# Mutating a minibinder against peptidyl-prolyl cis-trans isomerase C

The target is bacterial peptidyl-prolyl cis-trans isomerase C, possibly a single domain of it.

Target sequence: MRSIRVSHILLTTEELAVTIGDMLKEIDNRELLFRTFAKLAKKYSACGTRSKGGDLGFMEANTSAMELEDAARESPIGEVGGPVKSKFGYHLFIVTEEEQMGDTGIDGIYVGELR

Its site is mostly helical, with nonpolar Leu16, Ile20, Met23 and Leu40 alongside Tyr44 and charged residues such as Glu26, Lys39 and Lys43. The binder is an 81-residue helical protein, and every mutation below is made in it.

Starting binder: QKKKRKKKIFKALIKAFERFLKAFEANEDKAEKWRKYFLSEAKPIIKDILEVIGEEGGDDEEAKKFLEEIDKLVEKYKKKA

Computed backbone of the complex, before any changes:
Amino acid sequence: MRSIRVSHILLTTEELAVTIGDMLKEIDNRELLFRTFAKLAKKYSACGTRSKGGDLGFMEANTSAMELEDAARESPIGEVGGPVKSKFGYHLFIVTEEEQMGDTGIDGIYVGELR
Amino acid sequence: QKKKRKKKIFKALIKAFERFLKAFEANEDKAEKWRKYFLSEAKPIIKDILEVIGEEGGDDEEAKKFLEEIDKLVEKYKKKA
Repeated sequence: MRSIRVSHILLTTEELAVTIGDMLKEIDNRELLFRTFAKLAKKYSACGTRSKGGDLGFMEANTSAMELEDAARESPIGEVGGPVKSKFGYHLFIVTEEEQMGDTGIDGIYVGELR
Repeated sequence: QKKKRKKKIFKALIKAFERFLKAFEANEDKAEKWRKYFLSEAKPIIKDILEVIGEEGGDDEEAKKFLEEIDKLVEKYKKKA
């Protein structure tokens, strides 16, 4: 099972989210990308996490928009994802941390189900 | 490098901008809303991205030229509407 920490920027229109997302996807330096993403989240995100640079922390089931959670769980760490539409608007996101058990080949056992 | 990164980001910005303009060419109501939205909402955010990247590299002259090119495209589509 993959545990992920996600940062996001909640934007109000699709056109903005697509434009900003496309620009962010071309930043090929991870440190610069994360700094830029956090700055934009602090200044422009419509979500309360803006004060934390968009940081949602490690995702728990049903604590974030389902569409965002679903997309983020399929996204590689460090890559800009989105825009994802939810009832709140359009989300750009980055998986900033991940933790896996069994799926990474650690002892080759999916612990939670086989034990 | 920084110069290659800036060029890729500028190219992505032009591509995204033109894609939306082309998608709205046959729909003037959407094009008008998009143009108004871009001038009020998107341009400041794009400027902030380019400034952060320019501060990292210390040279934002190309960013200014790129924003001017985007402004020209906006003006071109404003006159068509």

All structures and binding effects come from computer prediction, not measurement. Each variant is built on and compared with the running best, initially the starting binder.

## Tyrosine in place of Arg5

Problem: Arg5 grazes target Asp28 and Asn29. What would you expect from tyrosine here?

Solution: Expect roughly unchanged binding. The ring rests against target Asn29, apparently too peripheral a contact to matter, so the mutation is dropped.

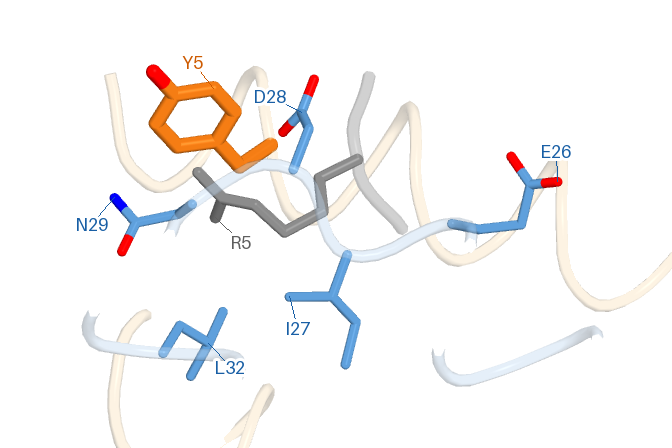
Tyrosine in place of Arg5 near target Asp28 and Asn29, with the old side chain gray, the new one orange and target residues blue. Dashes in these pictures mark polar contacts in a single prediction; only those that persist from model to model count as bonds in the text.

## Leucine in place of Ile45, threonine in place of Ile49

Problem: Ile45 contacts target Leu16, Ile20, Leu40 and Tyr44; Ile49 contacts target Ile20, Thr36 and Leu40. Should this pair improve the binder?

Solution: No, expect a decline, with no reliable pose. Polar threonine may suit this greasy patch poorly, but either mutation could be responsible.

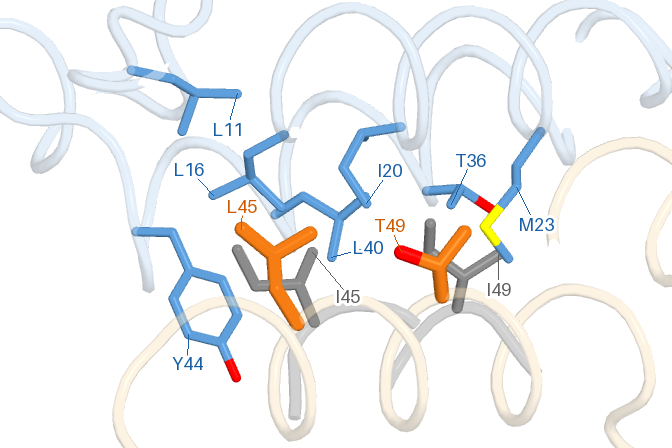
Leucine at 45 and threonine at 49, near target Ile20 and Leu40.

## Methionine in place of Ile49

Problem: Ile49 lies against target Ile20, Thr36 and Leu40. Would methionine disrupt binding?

Solution: No, predicted binding looks undisturbed. Flexible, nonpolar methionine keeps those partners and adds target Met23 and Leu24, while binder Ile9 loses target Ile27. The changes may cancel; isoleucine stays.

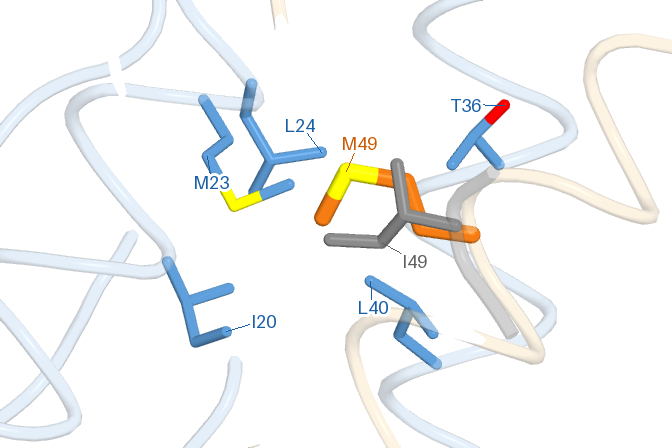
Methionine at 49 among target Ile20, Met23, Leu24, Thr36 and Leu40.

## Tryptophan in place of Leu13, leucine in place of Arg19

Problem: Leu13 touches target Met23, while Arg19 has no lasting partner. Is this a gain-of-affinity pair?

Solution: No, it reduces predicted affinity. Tryptophan hydrogen-bonds to target Met23's backbone and reaches target Glu26 and Ile27; Leu19 stays unengaged. Binder Phe24 and Ile53 lose contacts, perhaps because the bulky ring shifts the fit, though neither mutation is isolated.

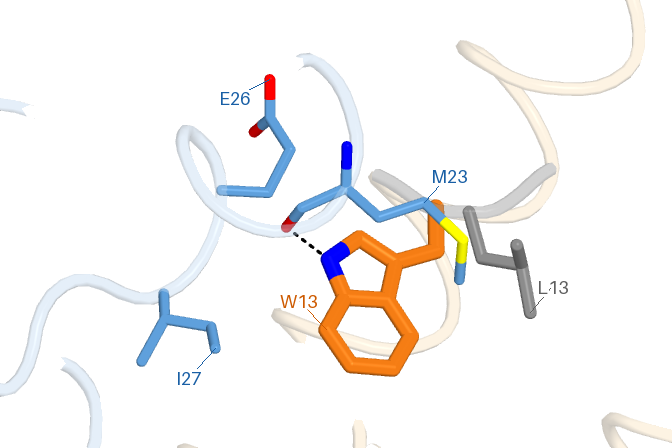
Tryptophan at 13 by target Met23, Glu26 and Ile27, with the old binder overlaid on the new pose.

## Leucine in place of Ile9 and of Val52

Problem: Ile9 meets target Ile27, and Val52 meets target Lys39. Could these leucines cost the binder some grip?

Solution: No, the modelled grip stays as before. Leu9 switches to target Glu26, and Leu52 picks up target Thr36 as binder Ile49 loses it. Contacts seem merely redistributed, and neither mutation is kept.

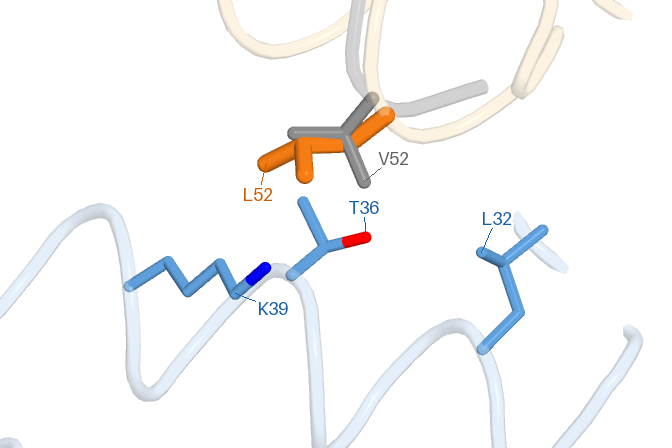
Leucine at 52 beside target Thr36 and Lys39.

## Glutamate in place of Ala42, arginine in place of Leu50

Problem: Ala42 brushes target Leu16, and Leu50 makes no persistent contact. Does binding go down after these mutations?

Solution: Yes, predicted binding falls, and the pose becomes uncertain. Either new charge might disturb nonpolar packing, at the interface or within the binder.

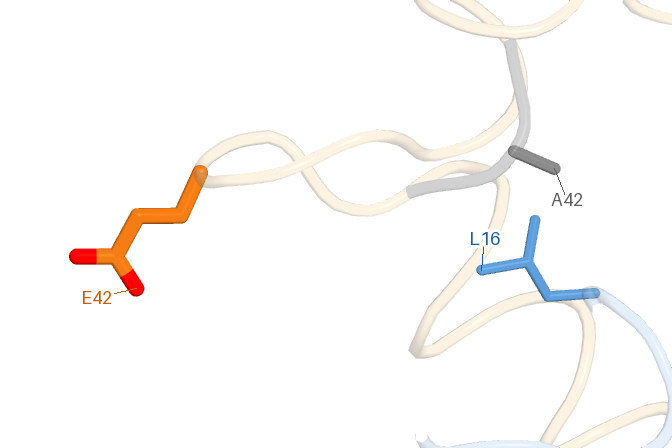
Glutamate at 42 near target Leu16, with the variant overlaid on the earlier pose.

## Tyrosine in place of Phe20

Problem: Phe20 rests on target Glu15 and Val18. What would you expect from tyrosine?

Solution: Expect about the same binding. Tyrosine adds contact with target Thr19 and a hydrogen bond to target Glu15's backbone, while binder Trp34 loses that glutamate. An exposed hydrogen bond may gain little over bonding to water.

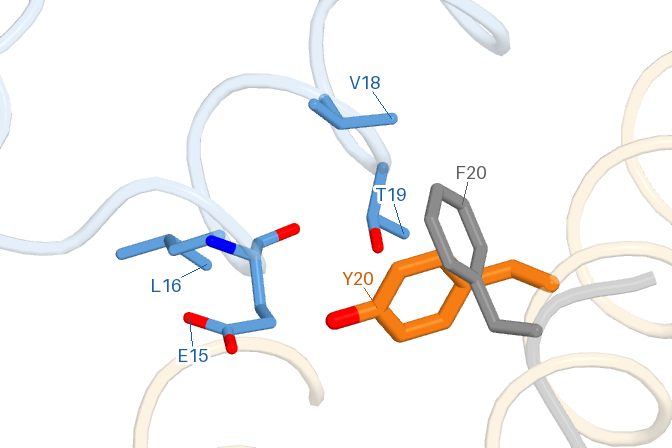
Tyrosine at 20 near target Glu15, Val18 and Thr19.

## Serine in place of Pro44

Problem: Pro44, in the binder's second helix, only skims target Tyr44. If we introduce serine, should the binder improve?

Solution: Yes, improvement is expected, and this variant becomes the running best. Serine hydrogen-bonds to target Tyr44, and removing proline probably relaxes the helix. Binder Phe17, Lys30 and Glu41 gain contacts with target Met23, Glu15 and Leu16, respectively, although binder Phe24 loses Glu15.

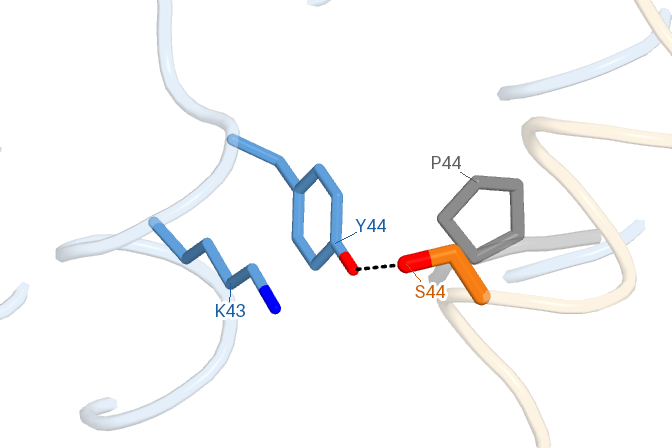
Serine at 44 beside target Lys43 and Tyr44.

## Tryptophan in place of Phe20

Problem: In the running best, Phe20 sits on target Thr19. Would tryptophan disrupt binding?

Solution: No, computed binding holds steady. Tryptophan keeps that contact and adds a hydrogen bond to it. The position seems to accept different aromatic rings equally, and phenylalanine stays.

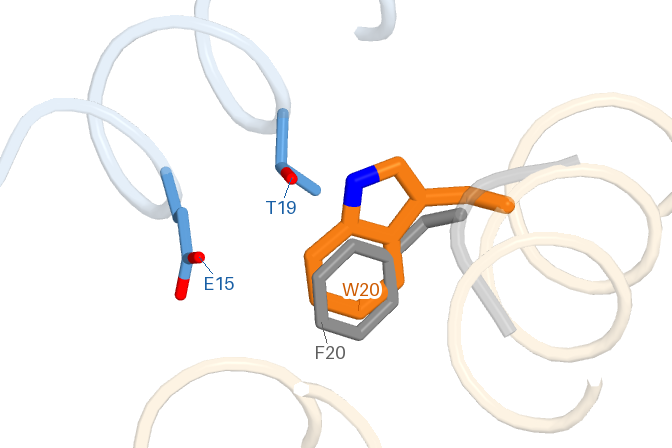
Tryptophan at 20 near target Glu15 and Thr19.

## Asparagine in place of Trp34

Problem: Trp34 leans on target Glu15. Is asparagine a gain-of-affinity mutation?

Solution: No, predicted affinity is unchanged. The shorter side chain has no stable partner, suggesting the ring's contact contributes little.

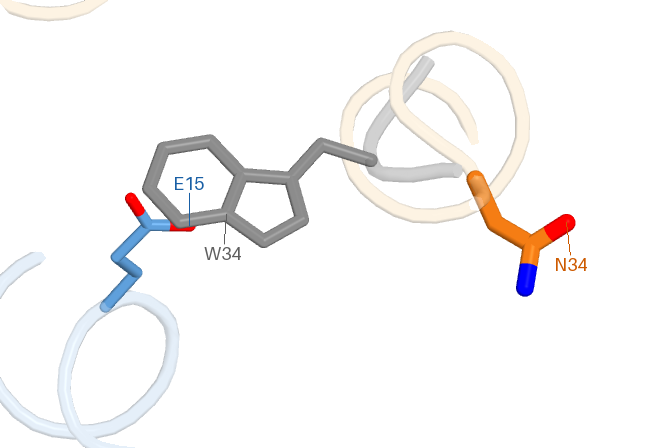
Asparagine at 34 near target Glu15.

## Glutamate in place of Trp34

Problem: Could glutamate, replacing that same ring against target Glu15, loosen the grip?

Solution: No, the modelled grip is much the same. Glutamate also makes no lasting contact, so it may sit too far away for repulsion to matter. Tryptophan remains.

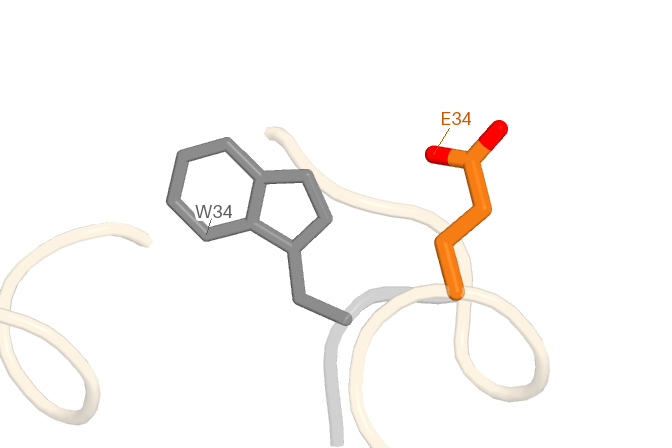
Glutamate at 34, with the old binder overlaid on the new pose and no target residue close enough to draw.

## Valine in place of Phe17

Problem: Phe17 presses on target Met23. Does binding drop with valine?

Solution: Yes, it is predicted to drop. Valine loses the contact, probably because it is too short to reach a methionine that suits aromatic partners. Binder Glu41 and Ile53 also lose contacts, despite a new salt bridge from binder Glu51 to target Lys39.

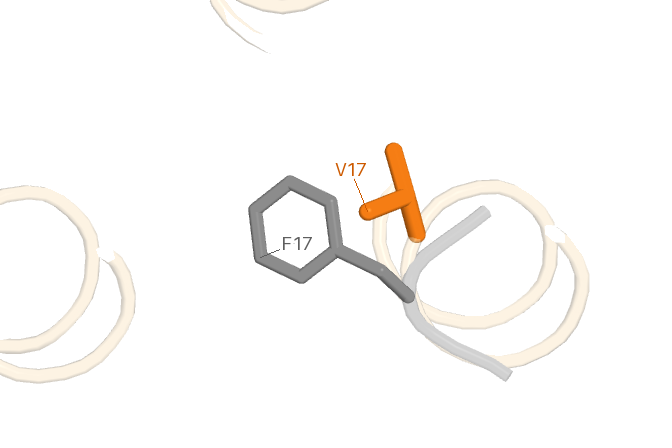
Valine at 17, with the old binder overlaid on the new pose and no target residue within drawing range.

## Tryptophan in place of Ile49

Problem: Ile49 now nestles against target Met23, Thr36 and Leu40. What would you expect from tryptophan?

Solution: Expect much weaker binding, with no trustworthy pose. The rigid double ring probably overfills a space that pliable methionine can fit.

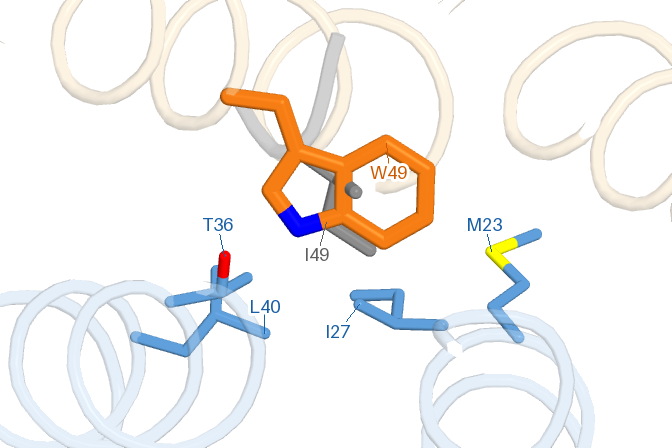
Tryptophan at 49 near target Met23, Thr36 and Leu40, with the variant overlaid on the earlier pose.

## Isoleucine in place of Ala16, valine in place of Ile45

Problem: Ala16 scarcely reaches target Met23 and Glu26; Ile45 contacts target Leu16, Ile20, Leu40 and Tyr44. Should this pair improve the binder?

Solution: Yes, improvement is expected, and both mutations join the running best. Ile16 lies against target Asp22, Met23 and Glu26. Val45 gives up target Leu16, keeps the rest and forms a backbone hydrogen bond with target Tyr44. Filling one gap while trimming elsewhere may seat the helices better, but the credit cannot be divided.

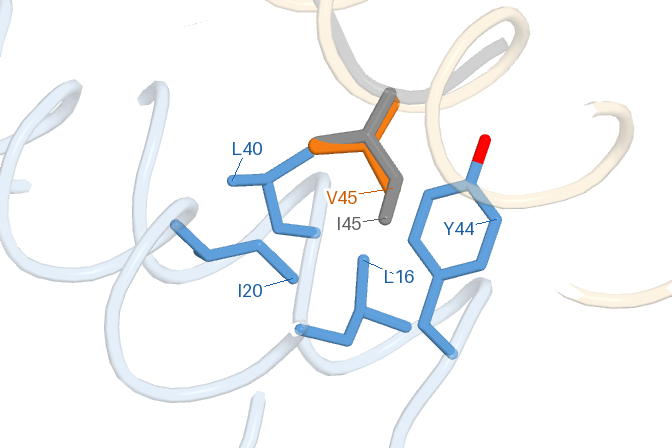
Valine at 45 near target Leu16, Ile20, Leu40 and Tyr44.

## Alanine in place of Lys79

Problem: Lys79, on the third helix, has no regular target contact. Would alanine disrupt binding?

Solution: No, predicted binding is unaffected, probably because alanine also lies outside the interface. Binder Lys30 loses its salt bridge to target Glu15 without evident cost. Lysine stays.

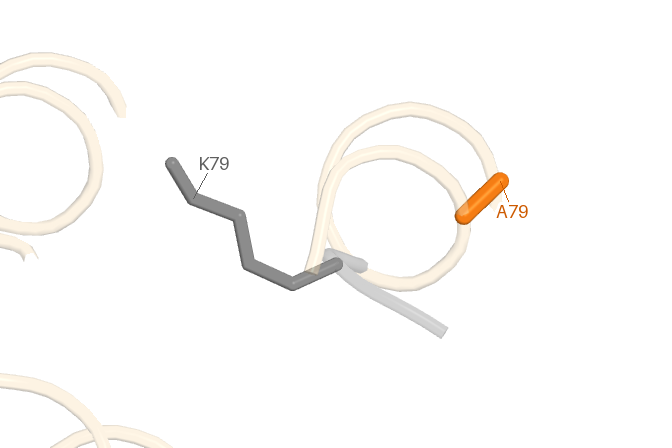
Alanine at 79, with the old binder overlaid on the new pose and no target residue nearby.

## Valine in place of Ile49 and of Glu56

Problem: Ile49 contacts target Met23, Thr36 and Leu40, while loop residue Glu56 grazes target Asn29 and Leu32. Do these valines raise affinity?

Solution: No, computed affinity falls. Val56 settles on target Leu32, but Val49 retains only target Leu40. Underfilling position 49 is a plausible cause, though the pairing leaves it unproven.

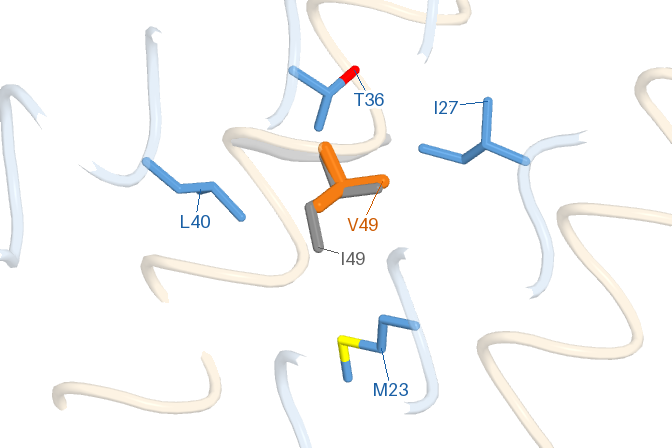
Valine at 49 near target Met23, Thr36 and Leu40.

## Histidine in place of Asp48

Problem: Asp48 forms a salt bridge with target Lys43 and a hydrogen bond with target Tyr44. Could histidine cost some grip?

Solution: Yes, the modelled grip loosens. Histidine leans on target Lys39 and Leu40 but makes neither bond, likely because it lacks the carboxylate. A new salt bridge from binder Glu55 to target Lys39 does not compensate.

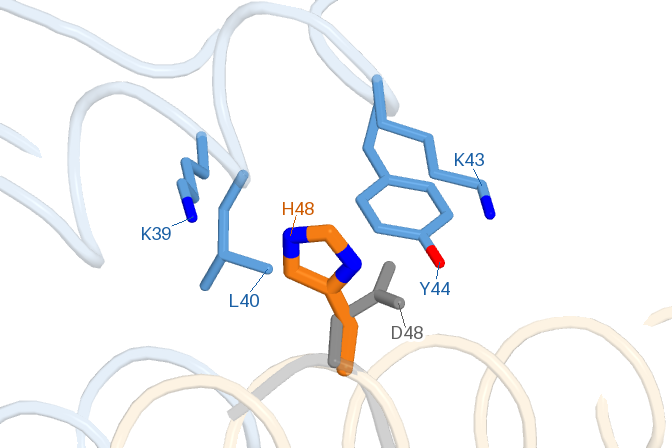
Histidine at 48 among target Lys39, Leu40, Lys43 and Tyr44.

## Arginine in place of Leu13, aspartate in place of Glu56

Problem: Leu13 covers target Met23 and Glu26; Glu56 brushes target Asn29 and Leu32. Does binding go down with this pair?

Solution: Yes, predicted binding falls sharply, leaving no dependable pose. Losing leucine's snug nonpolar fit at target Met23 seems likelier to blame than shortening a marginal glutamate, but neither is tested alone.

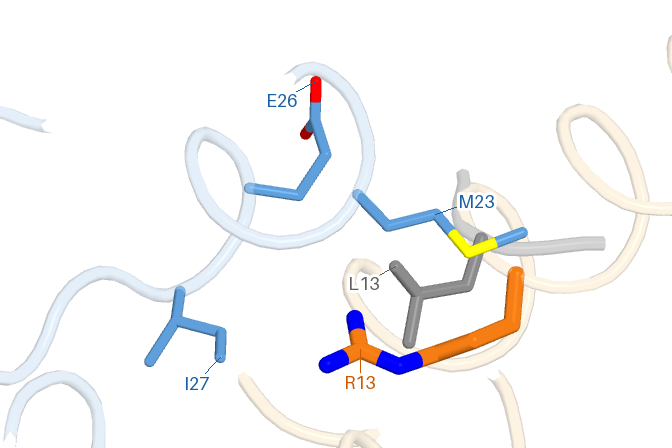
Arginine at 13 near target Met23, Glu26 and Ile27, with the variant overlaid on the earlier pose.

## Leucine in place of Phe38

Problem: Phe38 touches target Thr13. What would you expect from leucine?

Solution: Expect stronger binding; this variant becomes the running best. Leucine still touches target Thr13, and binder Glu41 loses target Leu16, so the contacts do not explain the gain.

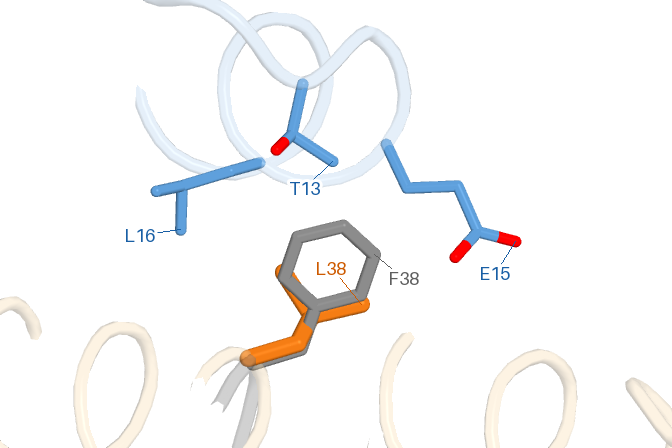
Leucine at 38 near target Thr13, Glu15 and Leu16.

## What the target wants

The best design overall carries Ile16, Leu38, Ser44 and Val45. It is predicted to bind far better than the starting binder, with a confidently modelled interface.

Final binder: QKKKRKKKIFKALIKIFERFLKAFEANEDKAEKWRKYLLSEAKSVIKDILEVIGEEGGDDEEAKKFLEEIDKLVEKYKKKA

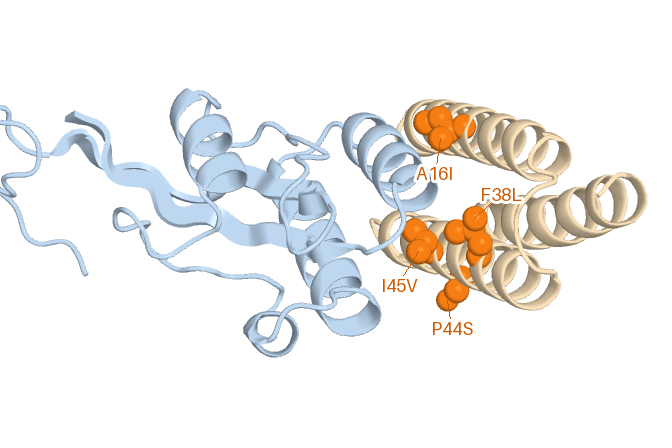
The final complex, with the target pale blue, the binder pale orange and mutated side chains as orange spheres.

The predictions favor well-fitted nonpolar side chains on the binder's first two helices. Binder Leu13, Ile16, Phe17, Ile46 and Ile49 surround target Met23, while binder Val45 covers target Ile20 and Leu40. Position 49 does best with a medium nonpolar residue, isoleucine or methionine, and position 38 prefers leucine to phenylalanine.

Beside this patch, they favor serine at binder position 44 and aspartate at 48, both hydrogen-bonding to target Tyr44, with the aspartate also pairing with target Lys43. Binder positions 5, 20, 34 and 79 tolerate the mutations tried.

They disfavor proline at 44, valine at 17, histidine at 48 and especially tryptophan at 49. Paired mutations also caution against bulk or charge at 13, small residues at 49, and new charges at 42 and 50.